The target is the host attachment protein from Gammaproteobacteria.

Target sequence: MQKTWIIAAESSRARIFTVSSSSSPLEELETLVHPEGRLHERDMVSDLPGRHADKGGSKSGGRHAFQEKIEPKDQELIYFAKWLADHLTDAHNKGDYKRLIIVAAPAMLGALRRELPERIKQKVILEVDKNVVTQSPEAIRKQLPTFLPSLD

Starting minibinder: MEKPKILSLEEYKEKFPEISDETAKEAYEIIKKHEDKSAKEETLEELAKDAEELFEELVKEFGKYSISDRSNAYQMANLFFEKFLKKLQ

This is the structural model for those sequences.
């Protein structure tokens, strides 16, 4: 069965749904959370001497405070968009879907457009400019068109 | 049964101001071809089948449109079918 996937996404989480008929309720397929290990890539930044603050006399509190101040929200969103784009590309290569509907706030939609290959962007039939990731499947369904493509 | 009032091309362009003129005209012509058929439909199942056919016609043209234009064209079609859906209810 060829399916339409509905992707509800925010900066670090996405939920994937499908429908069994054009007007049916959403069926949730999976929840994706950005792997936390990638959020720590900046540990490889040039402050390596402070990483091993077991040297006496150095103030680990200063290093801690500096490290806490450098997590920009835009970077997390970009990394997740790239990861999600790769995930959707792999799923398409496996034949898991034929069409995409993407539901996300403008920043996430823009990031996904930048990261998705053109052949995957050709599968996007609808974008809905809302962050709905925390809502029930029923509430999300009401924010979508009544009729969704469900067949190939 | 009385035929619902359908938006004109100009009214669609006002609701979807970011859609290109070319895409709006093409989507509108596809939608208009479904007007008489949708007016005859008496069940949700019939209307849903008609909607699938219209969306398939739009998808044939998607390769030349931006994502924004495709999304707006899809929403134009959805707005059209929602008027007939209200008539059934």
């Amino acid at each position: 069965m060829q399916k339409t996937w509905i992707i509800a996404a925010e900066s670090s989480r996405a939920r994937i749904f499908t429908v069994s008929s054009s007007s049916s309720p959403l069926e949730e397929l999976e929840t994706l959370v950005h792997p936390e290990g990638r959020l720590h890539e900046r540990d490889m930044v040039s402050d390596l001497p402070g990483r091993h603050a077991d040297k006496g006399g150095s103030k680990s509190g200063g290093r801690h405070a500096f490290q806490e101040k450098i997590e920009p929200k835009d970077q997390e969103l970009i990394y997740f968009a790239k990861w999600l784009a790769d995930h959707l590309t792999d799923a398409h290569n496996k034949g898991d879907y034929k069409r995409l509907i993407i539901v996300a706030a403008p920043a996430m939609l823009g990031a996904l457009r930048r990261e998705l290959p053109e052949r995957i962007k050709q599968k996007v039939i609808l974008e809905v400019d809302k962050n709905v990731v925390t809502q029930s499947p029923e509430a999300i369904r009401k924010q979508l068109p009544t009729f969704l493509p469900s067949l190939d | 049964m009385e035929k619902p009032k359908i938006l004109s091309l100009e009214e669609y362009k006002e609701k979807f101001p970011e859609i290109s003129d070319e895409t709006a005209k093409e989507a509108y012509e596809i939608i208009k071809k479904h007007e008489d058929k949708s007016a005859k439909e008496e069940t949700l199942e019939e209307l849903a089948k008609d909607a699938e056919e219209l969306f398939e016609e739009l998808v044939k043209e998607f390769g030349k449109y931006s994502i924004s234009d495709r999304s707006n064209a899809y929403q134009m079609a959805n707005l059209f079918f929602e008027k007939f859906l209200k008539k059934l209810q």

All structures and outcomes here are computed predictions, not experimental measurements.

Q: Binder L44 rests against target F147, and binder R70 hydrogen-bonds to the backbone of target K121 and V124. Are the swaps L44->P and R70->L together likely to hurt the interaction?

A: Yes, they are predicted to hurt it. P44 makes no lasting contact, and L70 trades the hydrogen bonds for contact with target I125. Those losses, and proline's tendency to disturb a helix, probably outweigh gains such as a salt bridge from binder E56 to target R99. The starting design remains the reference, the design to beat.

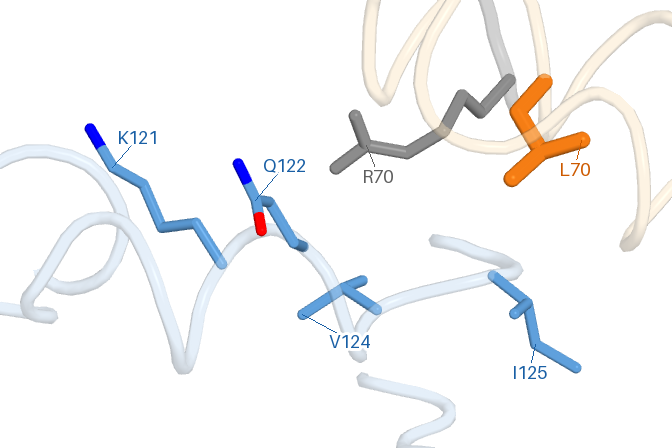
R70->L beside target K121, Q122, V124 and I125, with the old side chain gray, the new one orange and target residues blue. Each close-up shows one of several predicted models, with close polar atoms joined by dashes; some don't hold up in repeat predictions, and the text doesn't count them.

Q: Binder E82, in helix 4, only grazes target T146. Is binding enhanced by E82->P?

A: No, predicted binding is diminished. P82 also grazes T146, but binder E52 loses its hydrogen bond to the backbone of target S150. Proline lacks the amide hydrogen a helix relies on, so it may distort helix 4 and shift the fit elsewhere.

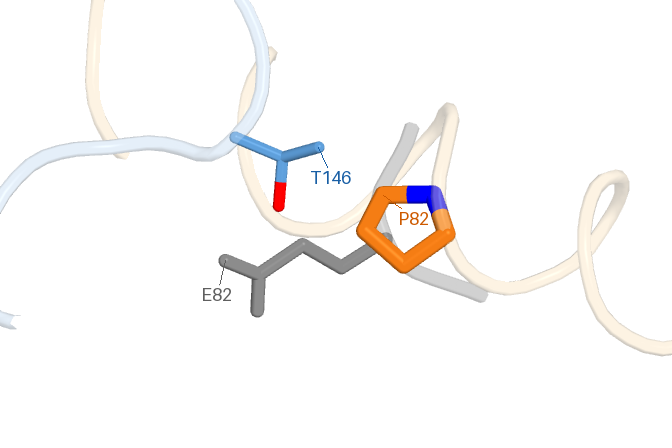
E82->P next to target T146.

Q: The next candidate combines L44->Y, at a contact with target F147, and E82->S, at the fringe of target T146. Is it better, worse or a tie?

A: Much worse, by prediction. The binder no longer has a reliable placement on the target, so there are no new contacts to read. Tyrosine may crowd F147 and serine may weaken the helix, but their effects cannot be separated.

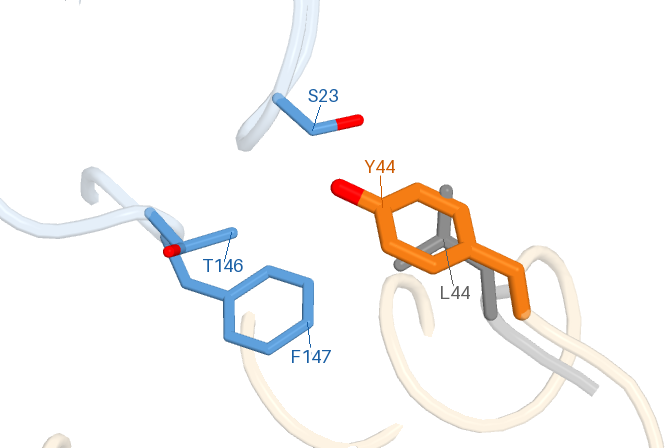
L44->Y with target S23, T146 and F147.

Q: Binder A48 touches target F147, while binder I67 lies against target K121, V124 and E127. How does A48->S with I67->D look for binding?

A: Poor; modelled binding deteriorates. S48 keeps F147 and hydrogen-bonds to target S22 and S23, and D67 forms a salt bridge with K121. However, the isoleucine's packing is gone, and binder R70 and N78 lose their bonds to the backbone of target V124 and T146, respectively. The new polar contacts apparently do not repay those losses.

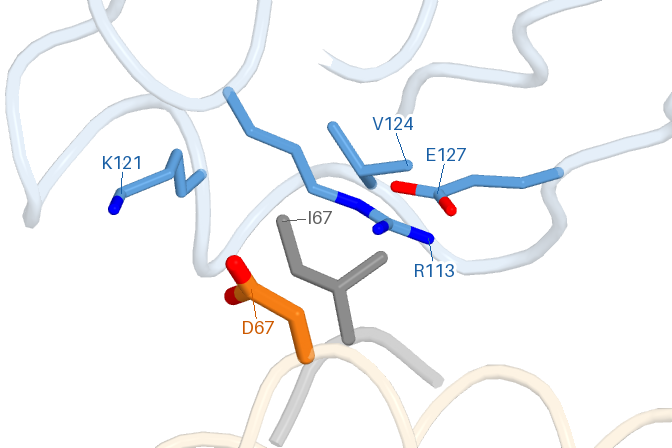
I67->D among target R113, K121, V124 and E127.

Q: Binder E52 lies against target S22 and P149 and hydrogen-bonds to both the backbone and side chain of target S150. Would E52->D hurt the interaction?

A: Yes, it is expected to. D52 keeps the bonds to S150 and meets target L151, but leaves S22 and P149. Binder F55 and R70 gain contacts, so the contacts alone do not explain the decline. With the charge unchanged, glutamate's extra reach or its greater preference for helices may be what matters.

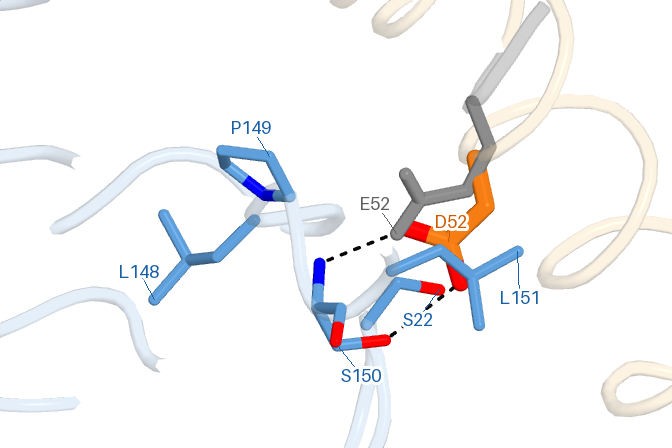
E52->D near target S22, P149, S150 and L151.

Q: Binder G63 just brushes target Q122, and binder R70 holds the backbone of target K121 and V124. Do G63->L and R70->E enhance binding?

A: No, computed binding is greatly diminished, and no dependable bound arrangement emerges. Glutamate cannot donate hydrogen bonds to backbone carbonyls as arginine does, which is a plausible cause. Putting a bulky leucine in place of glycine could also contribute.

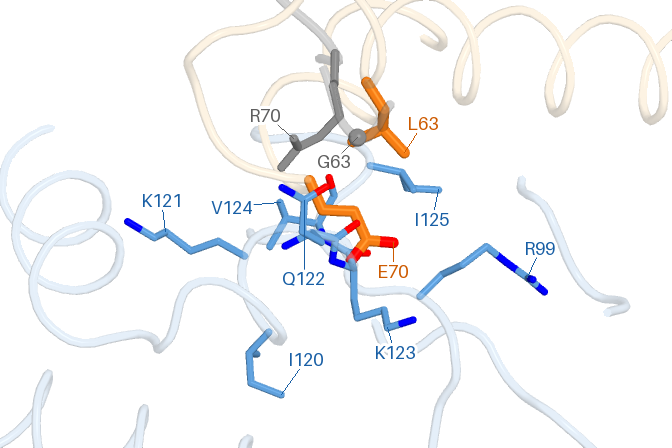
R70->E and G63->L, laid onto the earlier design's pose, with target R99 and I120 through I125.

Q: Binder I67 contacts target K121, V124 and E127, and binder L85 leans on target T146. Which tag fits I67->Q with L85->W: better, worse or tie?

A: Worse, in the prediction. The binder's position is too uncertain to assign contacts. Polar glutamine may pack less well than isoleucine, or tryptophan may be too large for its place. The reference is still the starting design.

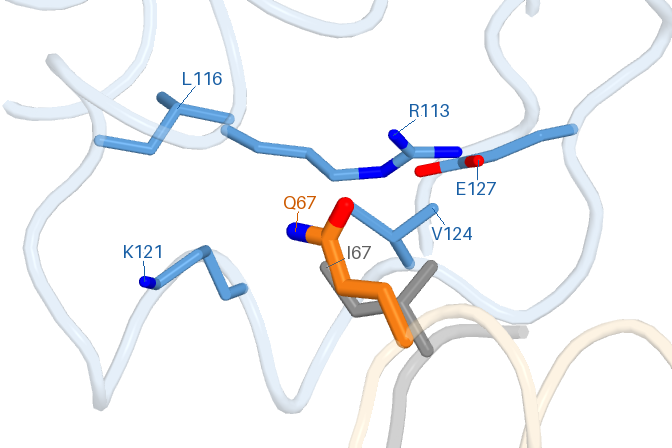
I67->Q with target R113, L116, K121, V124 and E127.

Q: Binder Y74 sits against target I125, L126, P145 and P149 and hydrogen-bonds to the backbone of target F147. How does Y74->M look for binding?

A: Very promising: predicted binding improves by a large margin. M74 keeps only I125 and P149, and binder Q75 leaves target L126. Helix 3, though, engages more fully: the backbone of binder A48 bonds to target S22, binder E52 presses on target S150, and binder F55 reaches target L148. A slimmer, flexible nonpolar side chain may let the whole binder settle better. This candidate becomes the reference, and M74 carries forward.

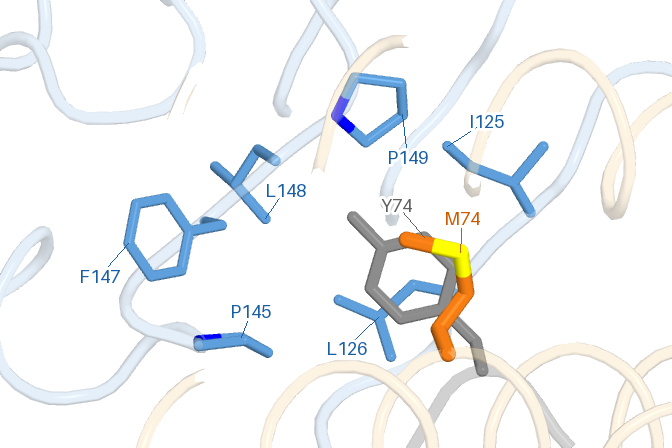
Y74->M among target I125, L126, P145, F147, L148 and P149.

Q: Binder S71, in helix 4, touches target L126 and hydrogen-bonds to the backbone of target E127. Is S71->F likely to hurt the interaction?

A: Yes, the predicted harm is severe, and the binder cannot be placed with any certainty. Phenylalanine has no hydroxyl for that hydrogen bond, and its ring probably does not fit where the helix runs so close to the target's strand.

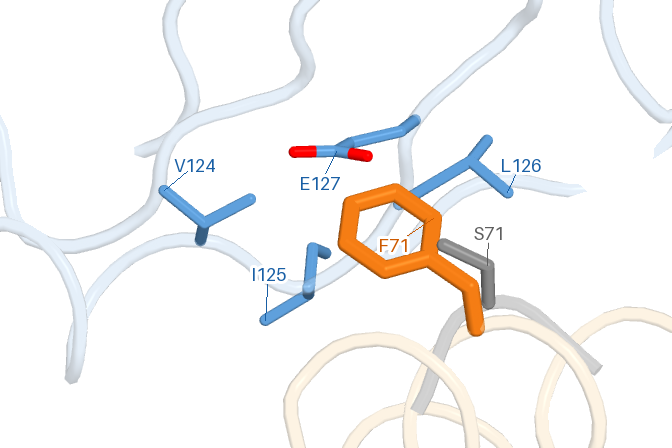
S71->F, laid onto the earlier design's pose, beside target V124, I125, L126 and E127.

Q: Binder M74 nestles against target I125 and P149. Is binding enhanced by M74->N?

A: No, it is sharply diminished in the model. N74 hydrogen-bonds to the backbone of I125 but gives up methionine's packing, and binder F62 also loses I125. Being smaller than tyrosine is evidently not enough: this spot seems to favor a side chain that is also nonpolar and long enough to fill it. M74 stays.

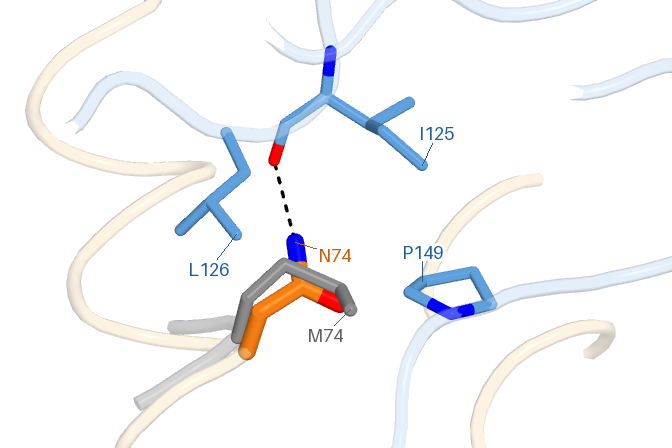
M74->N with target I125, L126 and P149.

Q: Binder A48 touches target F147 and bonds through its backbone to target S22, while binder S71 meets target L126 and the backbone of E127. Is A48->E with S71->T better, worse or a tie?

A: Better, as computed. E48 lies along target S22, S23 and F147 and hydrogen-bonds to the backbone and side chain of S23. T71 preserves serine's contacts. In addition, binder V59 reaches target I125 and binder L85 reaches F147. Glutamate plausibly suits the hydrogen-bond donors of this serine-rich loop, and threonine adds a methyl without sacrificing the hydroxyl, but neither swap is tested alone. Both join M74 in the new reference.

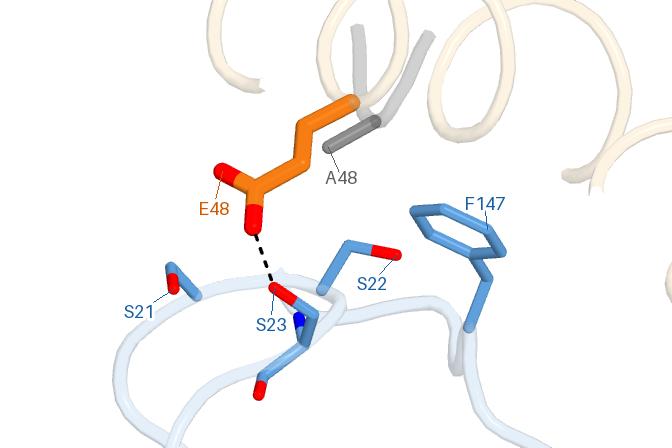
A48->E beside target S21, S22, S23 and F147.

Q: Binder R70 still hydrogen-bonds to the backbone of target K121 and V124. How does R70->H look for binding?

A: Very poor; predicted binding deteriorates steeply. H70 rests on target I125 and makes neither bond. Binder F62 loses I125, and binder E48 slips off target S22. Like leucine earlier, histidine finds a contact that seems a weak substitute for arginine's long reach to the backbone.

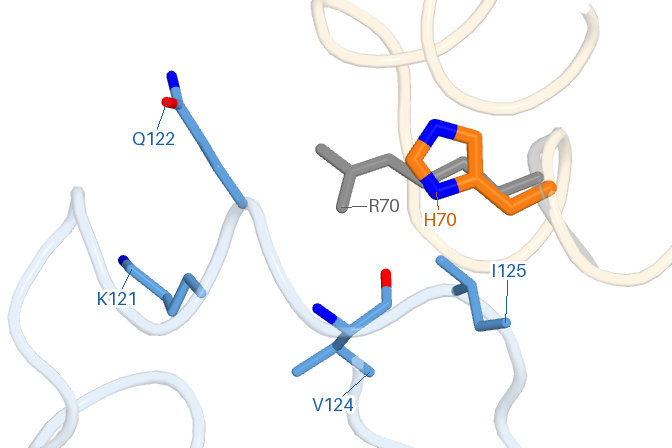
R70->H near target K121, Q122, V124 and I125.

Q: Binder L44 and L47, both in helix 3, lie against target F147. Would L44->F with L47->R hurt the interaction?

A: Yes, they are predicted to hurt it badly. Both new residues still touch F147, and F44 adds target S23. Binder E48 gains a hydrogen bond to target S21 and loses its packing against S22. These modest shifts do not explain so large a drop. A charge beside the nonpolar cluster, or crowding by the new ring, could be responsible.

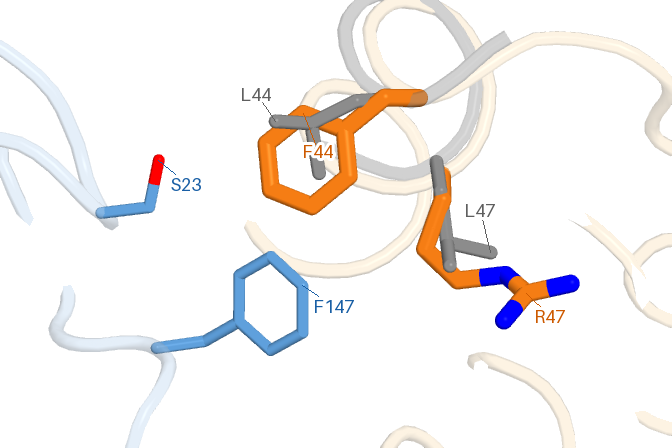
L44->F and L47->R with target S23 and F147.

Q: Binder F81 and L85 meet target F147 from helix 4. Is binding enhanced by F81->E with L85->S?

A: No, modelled binding is diminished. E81 and S85 both remain against F147, but binder M74 loses target I125, and binder E48 loses its packing with target S22 and its bond to the backbone of S23. Polar side chains probably make a poorer cover for an aromatic ring, even when they touch it.

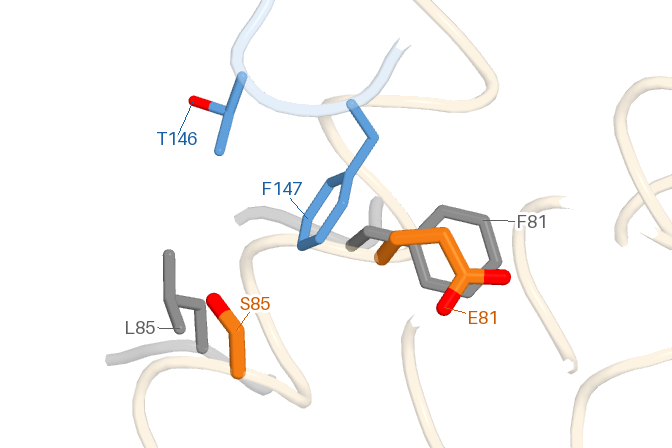
F81->E and L85->S beside target T146 and F147.

Q: Binder A51, in helix 3, sets its methyl group against target F147. Which tag fits A51->D: better, worse or tie?

A: Far worse, by prediction, with no trustworthy placement of the binder. Aspartate likely forces extra bulk and a charge into a snug nonpolar space, and it is also less suited to a helix than alanine.

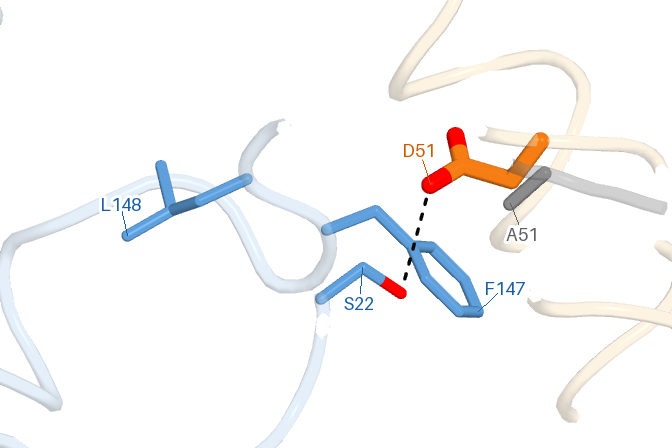
A51->D near target S22, F147 and L148.

The best design overall carries A48->E, S71->T and Y74->M. It is predicted to bind far better than the start, and its interface is modelled with confidence.

Final sequence: MEKPKILSLEEYKEKFPEISDETAKEAYEIIKKHEDKSAKEETLEELEKDAEELFEELVKEFGKYSISDRTNAMQMANLFFEKFLKKLQ

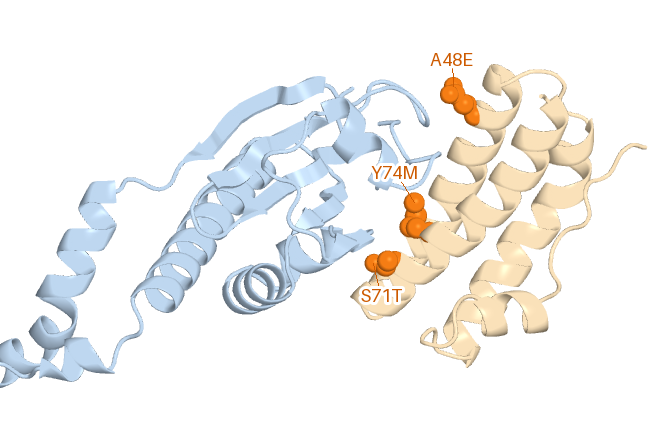
The whole final complex, with the target pale blue, the binder pale orange and the side chains that differ from the start as orange spheres.

The predictions favor a binder that surrounds target F147 with nonpolar side chains, here L44, L47, a small A51, F55, F81 and L85. They also favor nonpolar cover for target I125, supplied by binder V59, F62 and M74. At position 74, flexible methionine does much better than either bulky tyrosine or short, polar asparagine.

Around this core, the favored polar residues are those that reach the target's backbone and serines. These are binder R70 for target K121 and V124, binder E52 for target S150, and a small hydroxyl-bearing residue at binder position 71 for target E127. Binder E48, which bonds to target S23, is favored in combination with T71. Binder N78 bonds to the backbone of target T146 and F147 but is never varied, and the case for a nonpolar I67 rests only on paired swaps.

The predictions argue against proline in the contacting helices, new charged or polar residues at the nonpolar positions around target F147, a large ring at binder position 71, and shortening binder E52 or replacing R70. An added hydrogen bond or salt bridge is no guarantee of better predicted binding, especially when it costs nonpolar packing.